# Substitutions in a minibinder against a periplasmic heavy metal sensor

The target is a periplasmic heavy metal sensor from Flavobacteriaceae.

Target sequence: MKLSYNHKIIFFSAILNGIFTINISAQETCLLGIGGKDDEAIIDFFKLTDTQQAKLRNWGAEMNYRNEVHQNKLKSLLRNHPKETLEDLRTMAYKQKSLLDSMEANMRLVDKRLLGIFTVEQYNAYVLLCNGVQRIPIYVDKSFNEKKQRP

Starting binder sequence: MPSVSEELEELIELLESLIDLGEEFISPEDREEIRELLEEAEAEVESNGDSSPFERFQSAFRSSRRR

Modelled complex:
Amino acid sequence: MKLSYNHKIIFFSAILNGIFTINISAQETCLLGIGGKDDEAIIDFFKLTDTQQAKLRNWGAEMNYRNEVHQNKLKSLLRNHPKETLEDLRTMAYKQKSLLDSMEANMRLVDKRLLGIFTVEQYNAYVLLCNGVQRIPIYVDKSFNEKKQRP
Amino acid sequence: MPSVSEELEELIELLESLIDLGEEFISPEDREEIRELLEEAEAEVESNGDSSPFERFQSAFRSSRRR
Repeated sequence: MKLSYNHKIIFFSAILNGIFTINISAQETCLLGIGGKDDEAIIDFFKLTDTQQAKLRNWGAEMNYRNEVHQNKLKSLLRNHPKETLEDLRTMAYKQKSLLDSMEANMRLVDKRLLGIFTVEQYNAYVLLCNGVQRIPIYVDKSFNEKKQRP
Repeated sequence: MPSVSEELEELIELLESLIDLGEEFISPEDREEIRELLEEAEAEVESNGDSSPFERFQSAFRSSRRR
């Protein structure tokens, strides 16, 4: 069963639902989020080959394995960190941000690997999608892939 | 030096960032706890910005009633 175009837009819109009056110069990275909840939408939208799908699944599993440690630490912070003063809350929030930044970095790494095996046509579609949601595309050097015009 | 109001606004921005980023990485229960902290911080901004002199007076009044 393939997701409809409207369903794919709804998924990306739901991710962007967190527009909390984002800073005028927000510099949000355009993450695909492989290994998350959107793998099927990514496969369908970019028409990934079987090889690309296998890479997506393996790299997603690797990212999830690495991030499990950070998720456990974040849960521990929420349960155990002092929350009595403003400074307690700020300290906890900074520690949580550091953990989430590490998890985002792991996801960015595997997203970049997948984008690295996109065709030029797939990568251009990714850039258009990112521009449509006003996020910064992950850069991949496609000059290496200029010679591959066919699968 | 950052004022209490500035520190509270920074906390709000951090919590909002955690909720946004955390949709991919943390459980709904944990995100709800962070959202509750955000709501408390936003209520503190409203309280501090709305009537600081009035709220200080009320606090002093309540303390004197304990005598």

Every structure and binding effect described here is a computational prediction, not a measurement.

## 1. p.Leu18Ala + p.Phe25Val

In silico, p.Leu18Ala + p.Phe25Val should lower affinity, so the starting design remains the current lead. In the binder's first helix, Leu18 rests against target Ala93, Gln96, Lys97 and Leu100. Binder Phe25 covers target Leu100, Met103, Glu104 and Met107 and forms a backbone hydrogen bond with Gln71. The candidate has no reliable bound pose. Smaller side chains probably leave this surface underfilled, although the two effects cannot be separated.

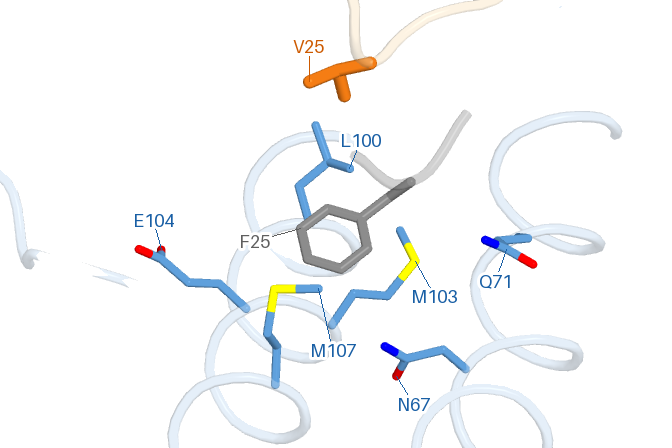
The p.Phe25Val substitution, overlaid on the earlier pose near target Gln71, Leu100, Met103 and Met107, with the old side chain gray, the new one orange and target residues blue. Each close-up shows one of several predicted models, with close polar atoms joined by dashes; the discussion ignores those that don't recur across predictions.

## 2. p.Leu18Ile

The predicted affinity of the p.Leu18Ile candidate comes out ahead of the current lead, and the substitution is kept. Isoleucine meets the same target residues as leucine: Ala93, Gln96, Lys97 and Leu100. Elsewhere, binder Glu7 approaches the like-charged target Glu87, which would hardly help. The contacts do not explain the gain, though a hydrophobic side chain branching nearer the backbone may fit better.

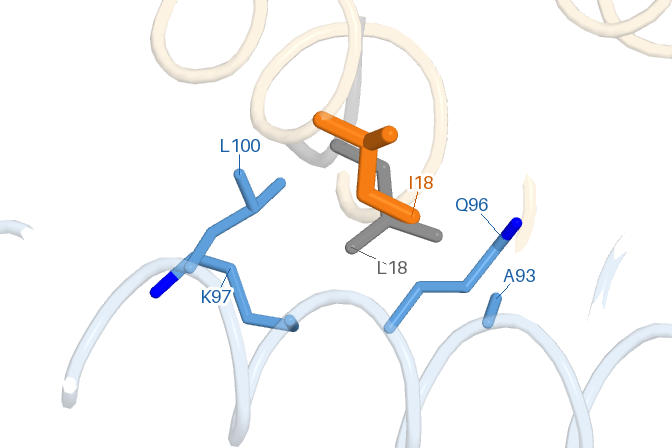
The p.Leu18Ile substitution beside target Ala93, Gln96, Lys97 and Leu100.

## 3. p.Ser17Asn + p.Glu46Lys

Per the model, p.Ser17Asn + p.Glu46Lys probably does not alter affinity, and neither is retained. Binder residue 17 lies against target Lys97 as either serine or asparagine, both small and polar. Position 46, in the binder's second helix, has no lasting target contact with either charge.

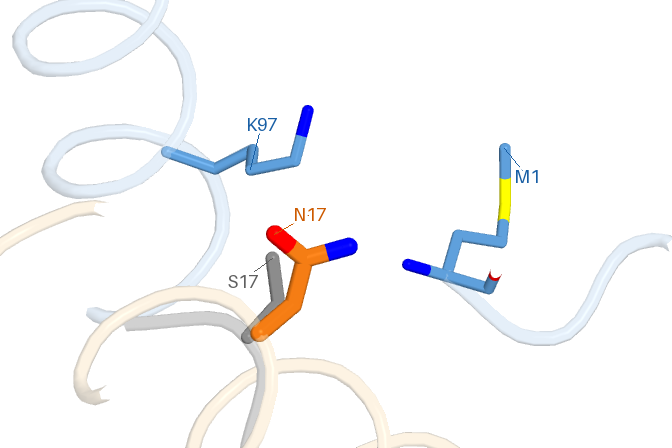
The p.Ser17Asn substitution with target Met1 and Lys97.

## 4. p.Leu15His + p.Glu42Gln

Against the current lead, the p.Leu15His + p.Glu42Gln candidate is predicted to bind far more weakly and is discarded. Binder Leu15 only grazes target Ala93, and binder Glu42 has no steady partner on the target, yet the candidate cannot be placed reliably. Direct contacts explain little here. A polar histidine might disturb the binder's own hydrophobic packing, but it is not tested alone.

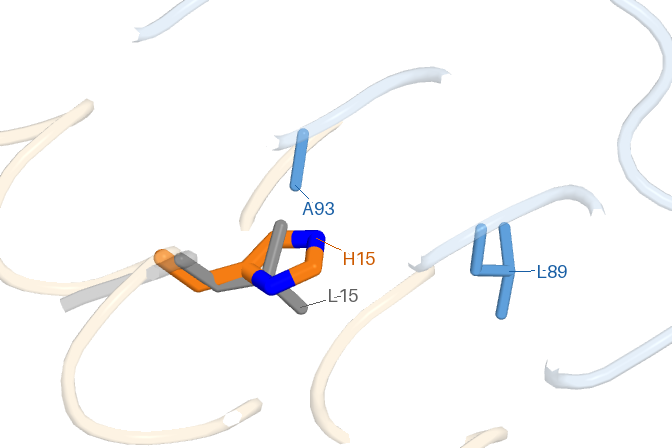
The p.Leu15His substitution near target Leu89 and Ala93.

## 5. p.Asp30Lys

In silico, p.Asp30Lys should lower affinity sharply, and the current lead stands. In that lead, Asp30 of the second helix sits against target Leu78; with lysine, no dependable complex emerges. The aspartate forms salt bridges with target Lys75 and Arg79 in the starting design, which suggests that this positively charged neighborhood repels a lysine.

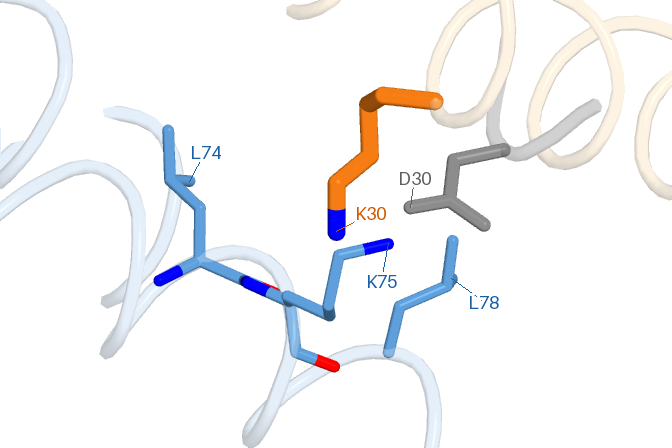
The p.Asp30Lys substitution, overlaid on the earlier pose, with target Leu74, Lys75 and Leu78.

## 6. p.Ile12Thr + p.Asp30Gln

The computed affinity of p.Ile12Thr + p.Asp30Gln falls far behind the current lead, so both are dropped. Binder Ile12 makes no sustained target contact, binder Asp30 adjoins target Leu78, and the candidate's pose is uncertain. Both replacements of Asp30 remove a negative charge, consistent with a preference for an acid there. However, threonine at position 12 could also weaken the binder's fold.

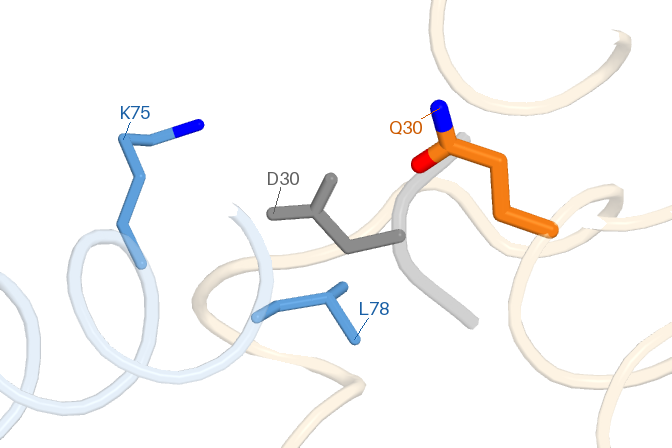
The p.Asp30Gln substitution, overlaid on the earlier pose, with target Lys75 and Leu78.

## 7. p.Asp20Arg

Per the model, p.Asp20Arg probably boosts affinity, and it joins Ile18 in the current lead. Asp20, in the binder's first helix, merely brushes target His7. Arginine lies against target Glu28 and forms a salt bridge with it. Its length and positive charge appear to recruit an acidic partner that aspartate could not use.

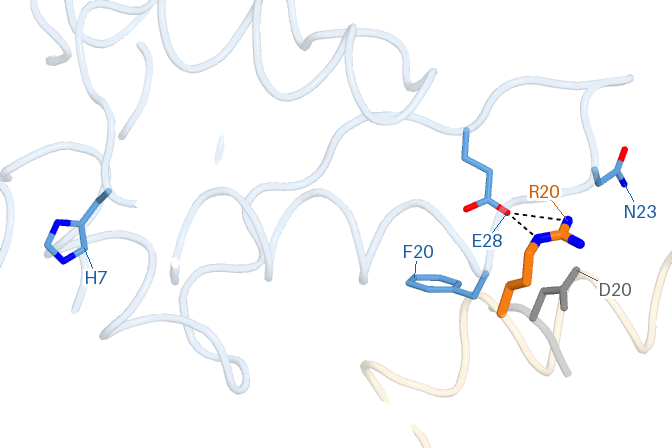
The p.Asp20Arg substitution with target His7, Phe20, Asn23 and Glu28.

## 8. p.Leu14Asp + p.Glu23Lys

Compared with the current lead, p.Leu14Asp + p.Glu23Lys is expected to bind more weakly and is not kept. Binder Leu14 nestles against target Ala93, Tyr94 and Lys97, whereas aspartate forms salt bridges with Arg90 and Lys97. Binder position 23, previously without a steady contact, now puts a positive charge near target Arg135.

Binder Glu10 gains packing against target Arg90 but loses its hydrogen bond to Tyr94, while binder Glu7 and Ile26 stop packing against target Arg90 and Leu74, respectively. The new salt bridges may not repay the lost hydrophobic contact, though repulsion at position 23 could also be responsible.

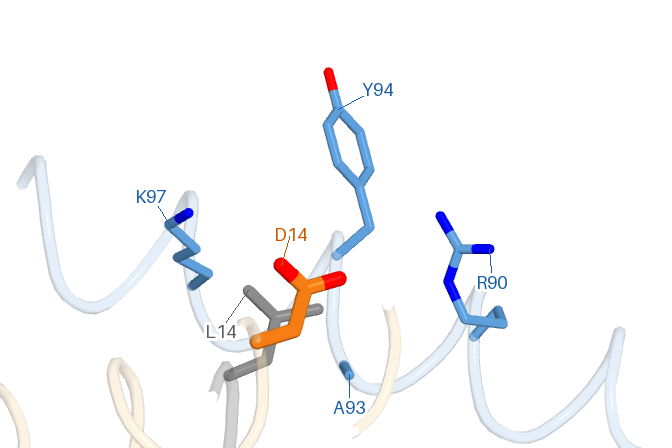
The p.Leu14Asp substitution with target Arg90, Ala93, Tyr94 and Lys97.

## 9. p.Ile26Met + p.Leu37Ile

In silico, p.Ile26Met + p.Leu37Ile should raise affinity greatly, and both enter the current lead. In the binder loop after the first helix, Ile26 touches target Leu74 and Leu100, while methionine keeps only Leu100. In the second helix, Leu37 skims target Leu89 and Met92, while isoleucine settles against Leu89.

Phe57 and Phe61 of the binder's third helix also gain contact with target Leu86 and Leu89, respectively. The benefit may come from better seating of the helices on this hydrophobic patch, but neither substitution can be credited alone.

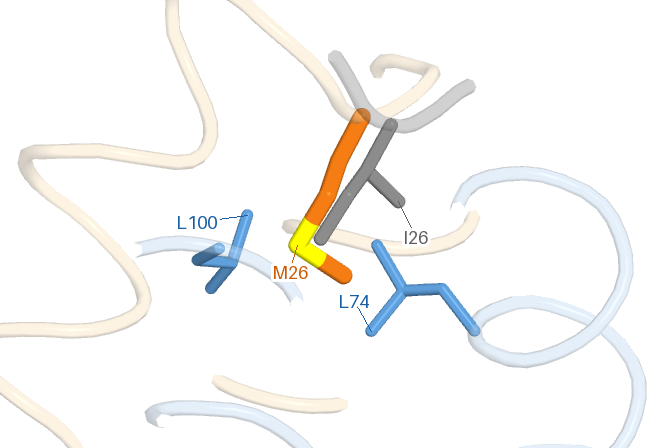
The p.Ile26Met substitution with target Leu74 and Leu100.

## 10. p.Leu11Met

The modelled affinity of p.Leu11Met comes out behind the current lead, so leucine stays. Binder Leu11 contacts target Leu89 and Arg90, and methionine keeps both while adding Leu86. The contacts alone do not account for the loss. Methionine may cost more to hold in place, or fill the site less snugly than branched leucine.

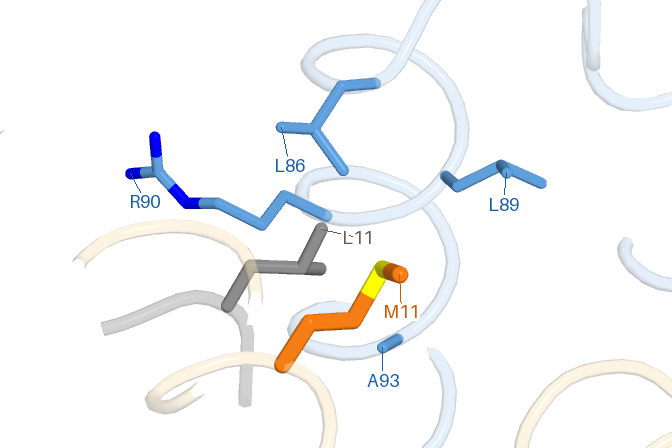
The p.Leu11Met substitution with target Leu86, Leu89, Arg90 and Ala93.

## 11. p.Glu7Gln

Per the model, p.Glu7Gln probably leaves affinity unchanged, and it is not adopted. Binder Glu7 both rests on target Arg90 and pairs with its charge. Glutamine gives up the salt bridge but keeps the packing and reaches target Leu86, which binder Phe57 releases. That salt bridge appears dispensable, or its loss is offset.

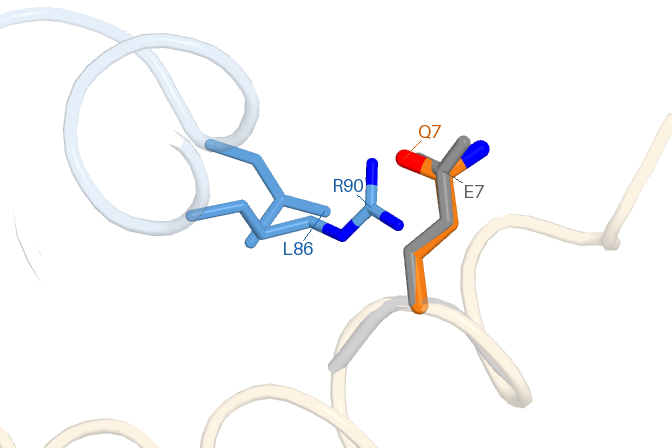
The p.Glu7Gln substitution beside target Leu86 and Arg90.

## 12. p.Glu24Tyr

The p.Glu24Tyr candidate and the current lead are predicted to bind about equally, so the lead is unchanged. Binder Glu24 touches target Met107 and sits near the like-charged Asp38. Tyrosine removes that pairing and adds contact with target Leu31 and Gly33, while binder Leu21 loses contact with target Lys97. The wider coverage brings no evident net benefit.

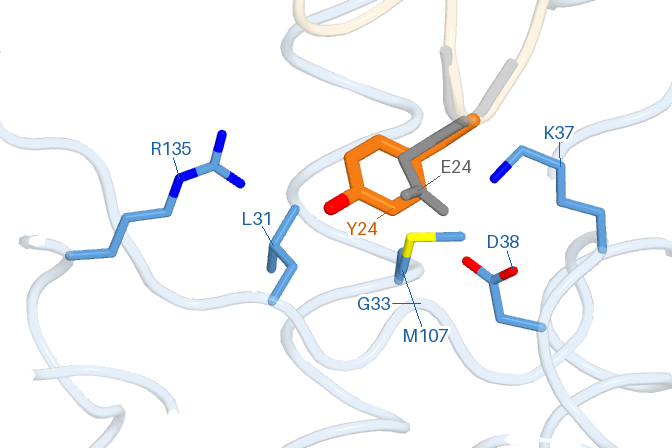
The p.Glu24Tyr substitution with target Leu31, Gly33, Asp38 and Met107.

## 13. p.Ile19Leu

In silico, p.Ile19Leu should not alter affinity, and it is set aside. Neither side chain at this position in the binder's first helix engages the target steadily. A salt bridge between binder Arg62 and target Glu84 disappears, suggesting that it contributes little.

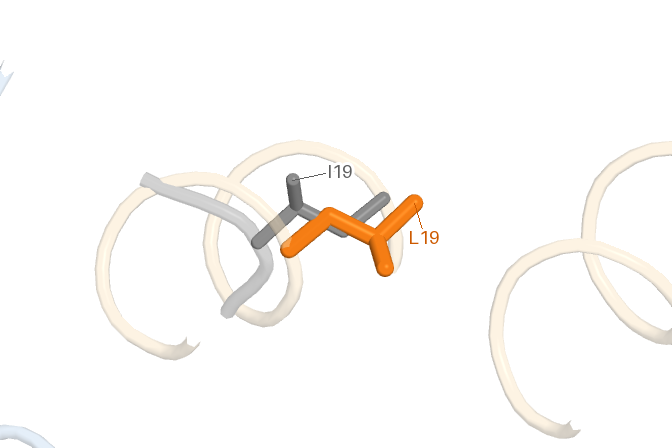
The p.Ile19Leu substitution, with no target residue near enough to draw.

## 14. p.Ser52Glu

The predicted affinity of p.Ser52Glu comes out even with the current lead, which keeps serine. This binder loop position holds no persistent target contact in either form. Elsewhere, binder Glu10 loses its hydrogen bond and packing with target Tyr94, and binder Arg20 loses its packing against target Glu28, without apparent cost.

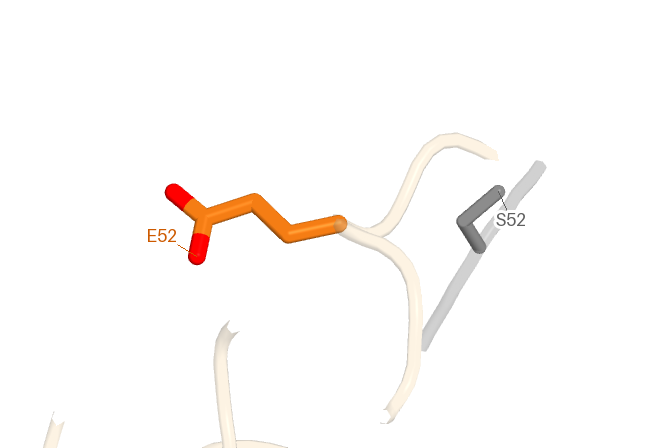
The p.Ser52Glu substitution, with the old binder overlaid on the new pose and no target residue in range.

## 15. p.Glu24Arg

Per the model, p.Glu24Arg probably has little effect on affinity, and it is not carried forward. Arginine keeps contact with target Met107 and adds Leu31, while binder Arg65 gains contact with target Lys83. However, position 24 trades one like-charged target neighbor, Asp38, for another, Arg135. These mixed surroundings may explain why acidic, aromatic and basic side chains fare alike.

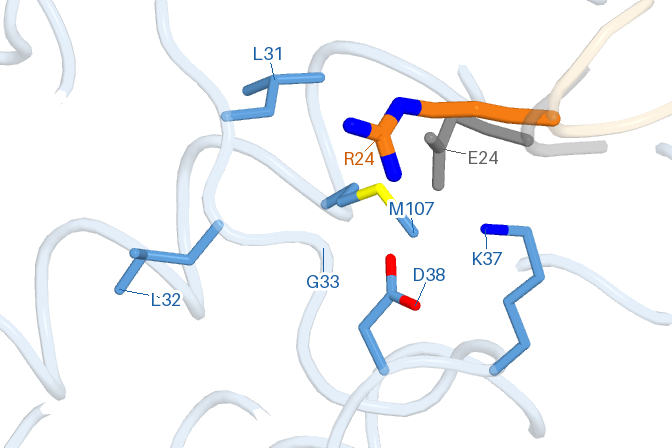
The p.Glu24Arg substitution with target Leu31, Lys37, Asp38 and Met107.

## 16. p.Ser27Val + p.Gln58Asn

The p.Ser27Val + p.Gln58Asn candidate is expected to bind about as tightly as the current lead, which stays in place. Binder loop residue 27 makes only glancing contact with target Lys75 in either form. Binder Gln58 just reaches target Glu84 and Thr85, and the shorter asparagine has no steady contact. Both positions seem peripheral.

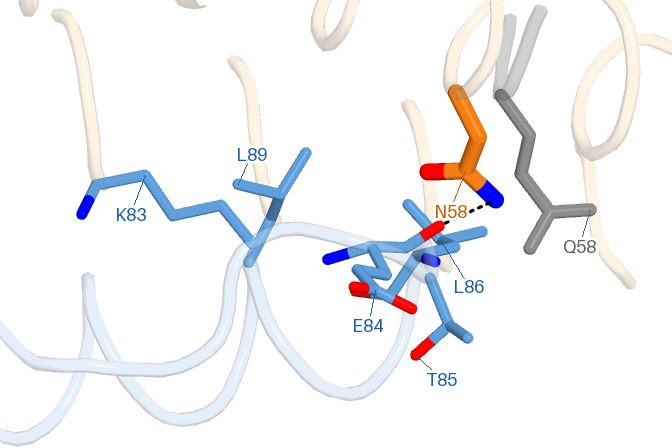
The p.Gln58Asn substitution near target Lys83, Glu84 and Thr85, with the old binder overlaid on the new pose.

## 17. p.Phe61Leu

In silico, p.Phe61Leu should leave affinity about the same, and phenylalanine is retained. Binder Phe61 lies against target Lys83 and Leu89, whereas leucine holds neither. Binder Phe57 also leaves target Leu86, and binder Arg62 loses its salt bridge to target Glu84. The contacts do not explain why these losses are tolerated, and the result cautions against crediting candidate 9's gain to the phenylalanines alone.

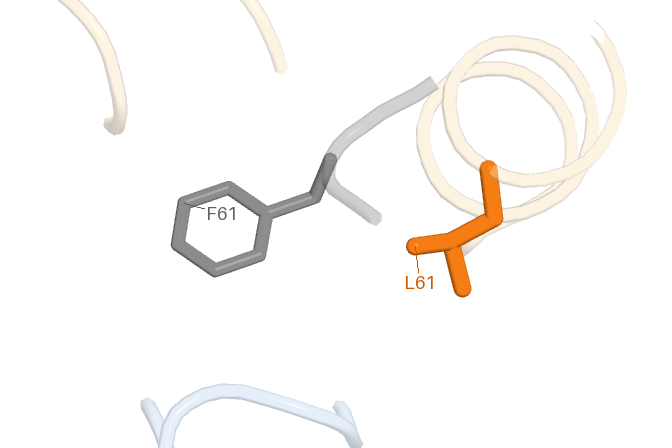
The p.Phe61Leu substitution, with the old binder overlaid on the new pose and no target residue close enough to show.

## The final design

The best design overall is candidate 9, which carries p.Leu18Ile + p.Asp20Arg + p.Ile26Met + p.Leu37Ile. It is predicted to bind far more tightly than the starting design, and its interface is modelled with confidence.

Final binder sequence: MPSVSEELEELIELLESIIRLGEEFMSPEDREEIREILEEAEAEVESNGDSSPFERFQSAFRSSRRR

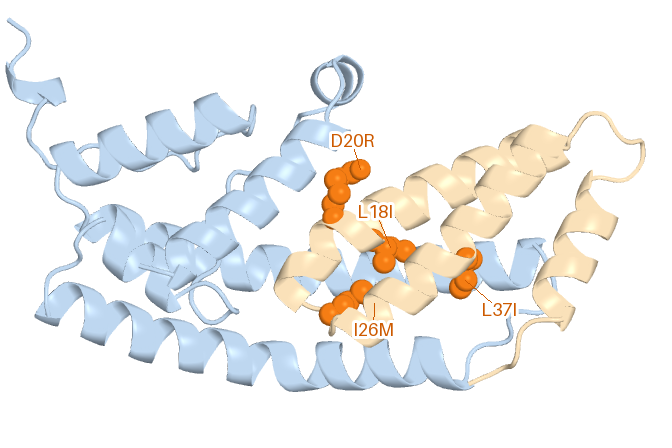
The whole final complex, with the target pale blue, the binder pale orange and side chains that differ from the start as orange spheres.

## What the target wants from a binder

The predictions favor a hydrophobic binder face along the target surface from Leu86 to Met107. Binder Leu11, Leu14, Ile18, Leu21 and Phe25 form its center, and shape matters: isoleucine outperforms leucine at 18, and leucine outperforms methionine at 11. Binder Met26 and Ile37 are favored as a pair, against target Leu100 and Leu89.

Around this face, the predictions favor complementary charges: arginine at binder position 20 for target Glu28, and aspartate at 30 near target Lys75. Binder positions 7, 17, 19, 24, 27, 46, 52, 58 and 61 tolerate the substitutions tried without benefiting from them.

The clearest change to avoid is lysine at binder position 30. Paired substitutions also argue against shrinking residues 18 and 25 together and, less certainly, against polar or charged replacements at 12, 14 and 15. Added contacts or salt bridges do not by themselves ensure higher predicted affinity.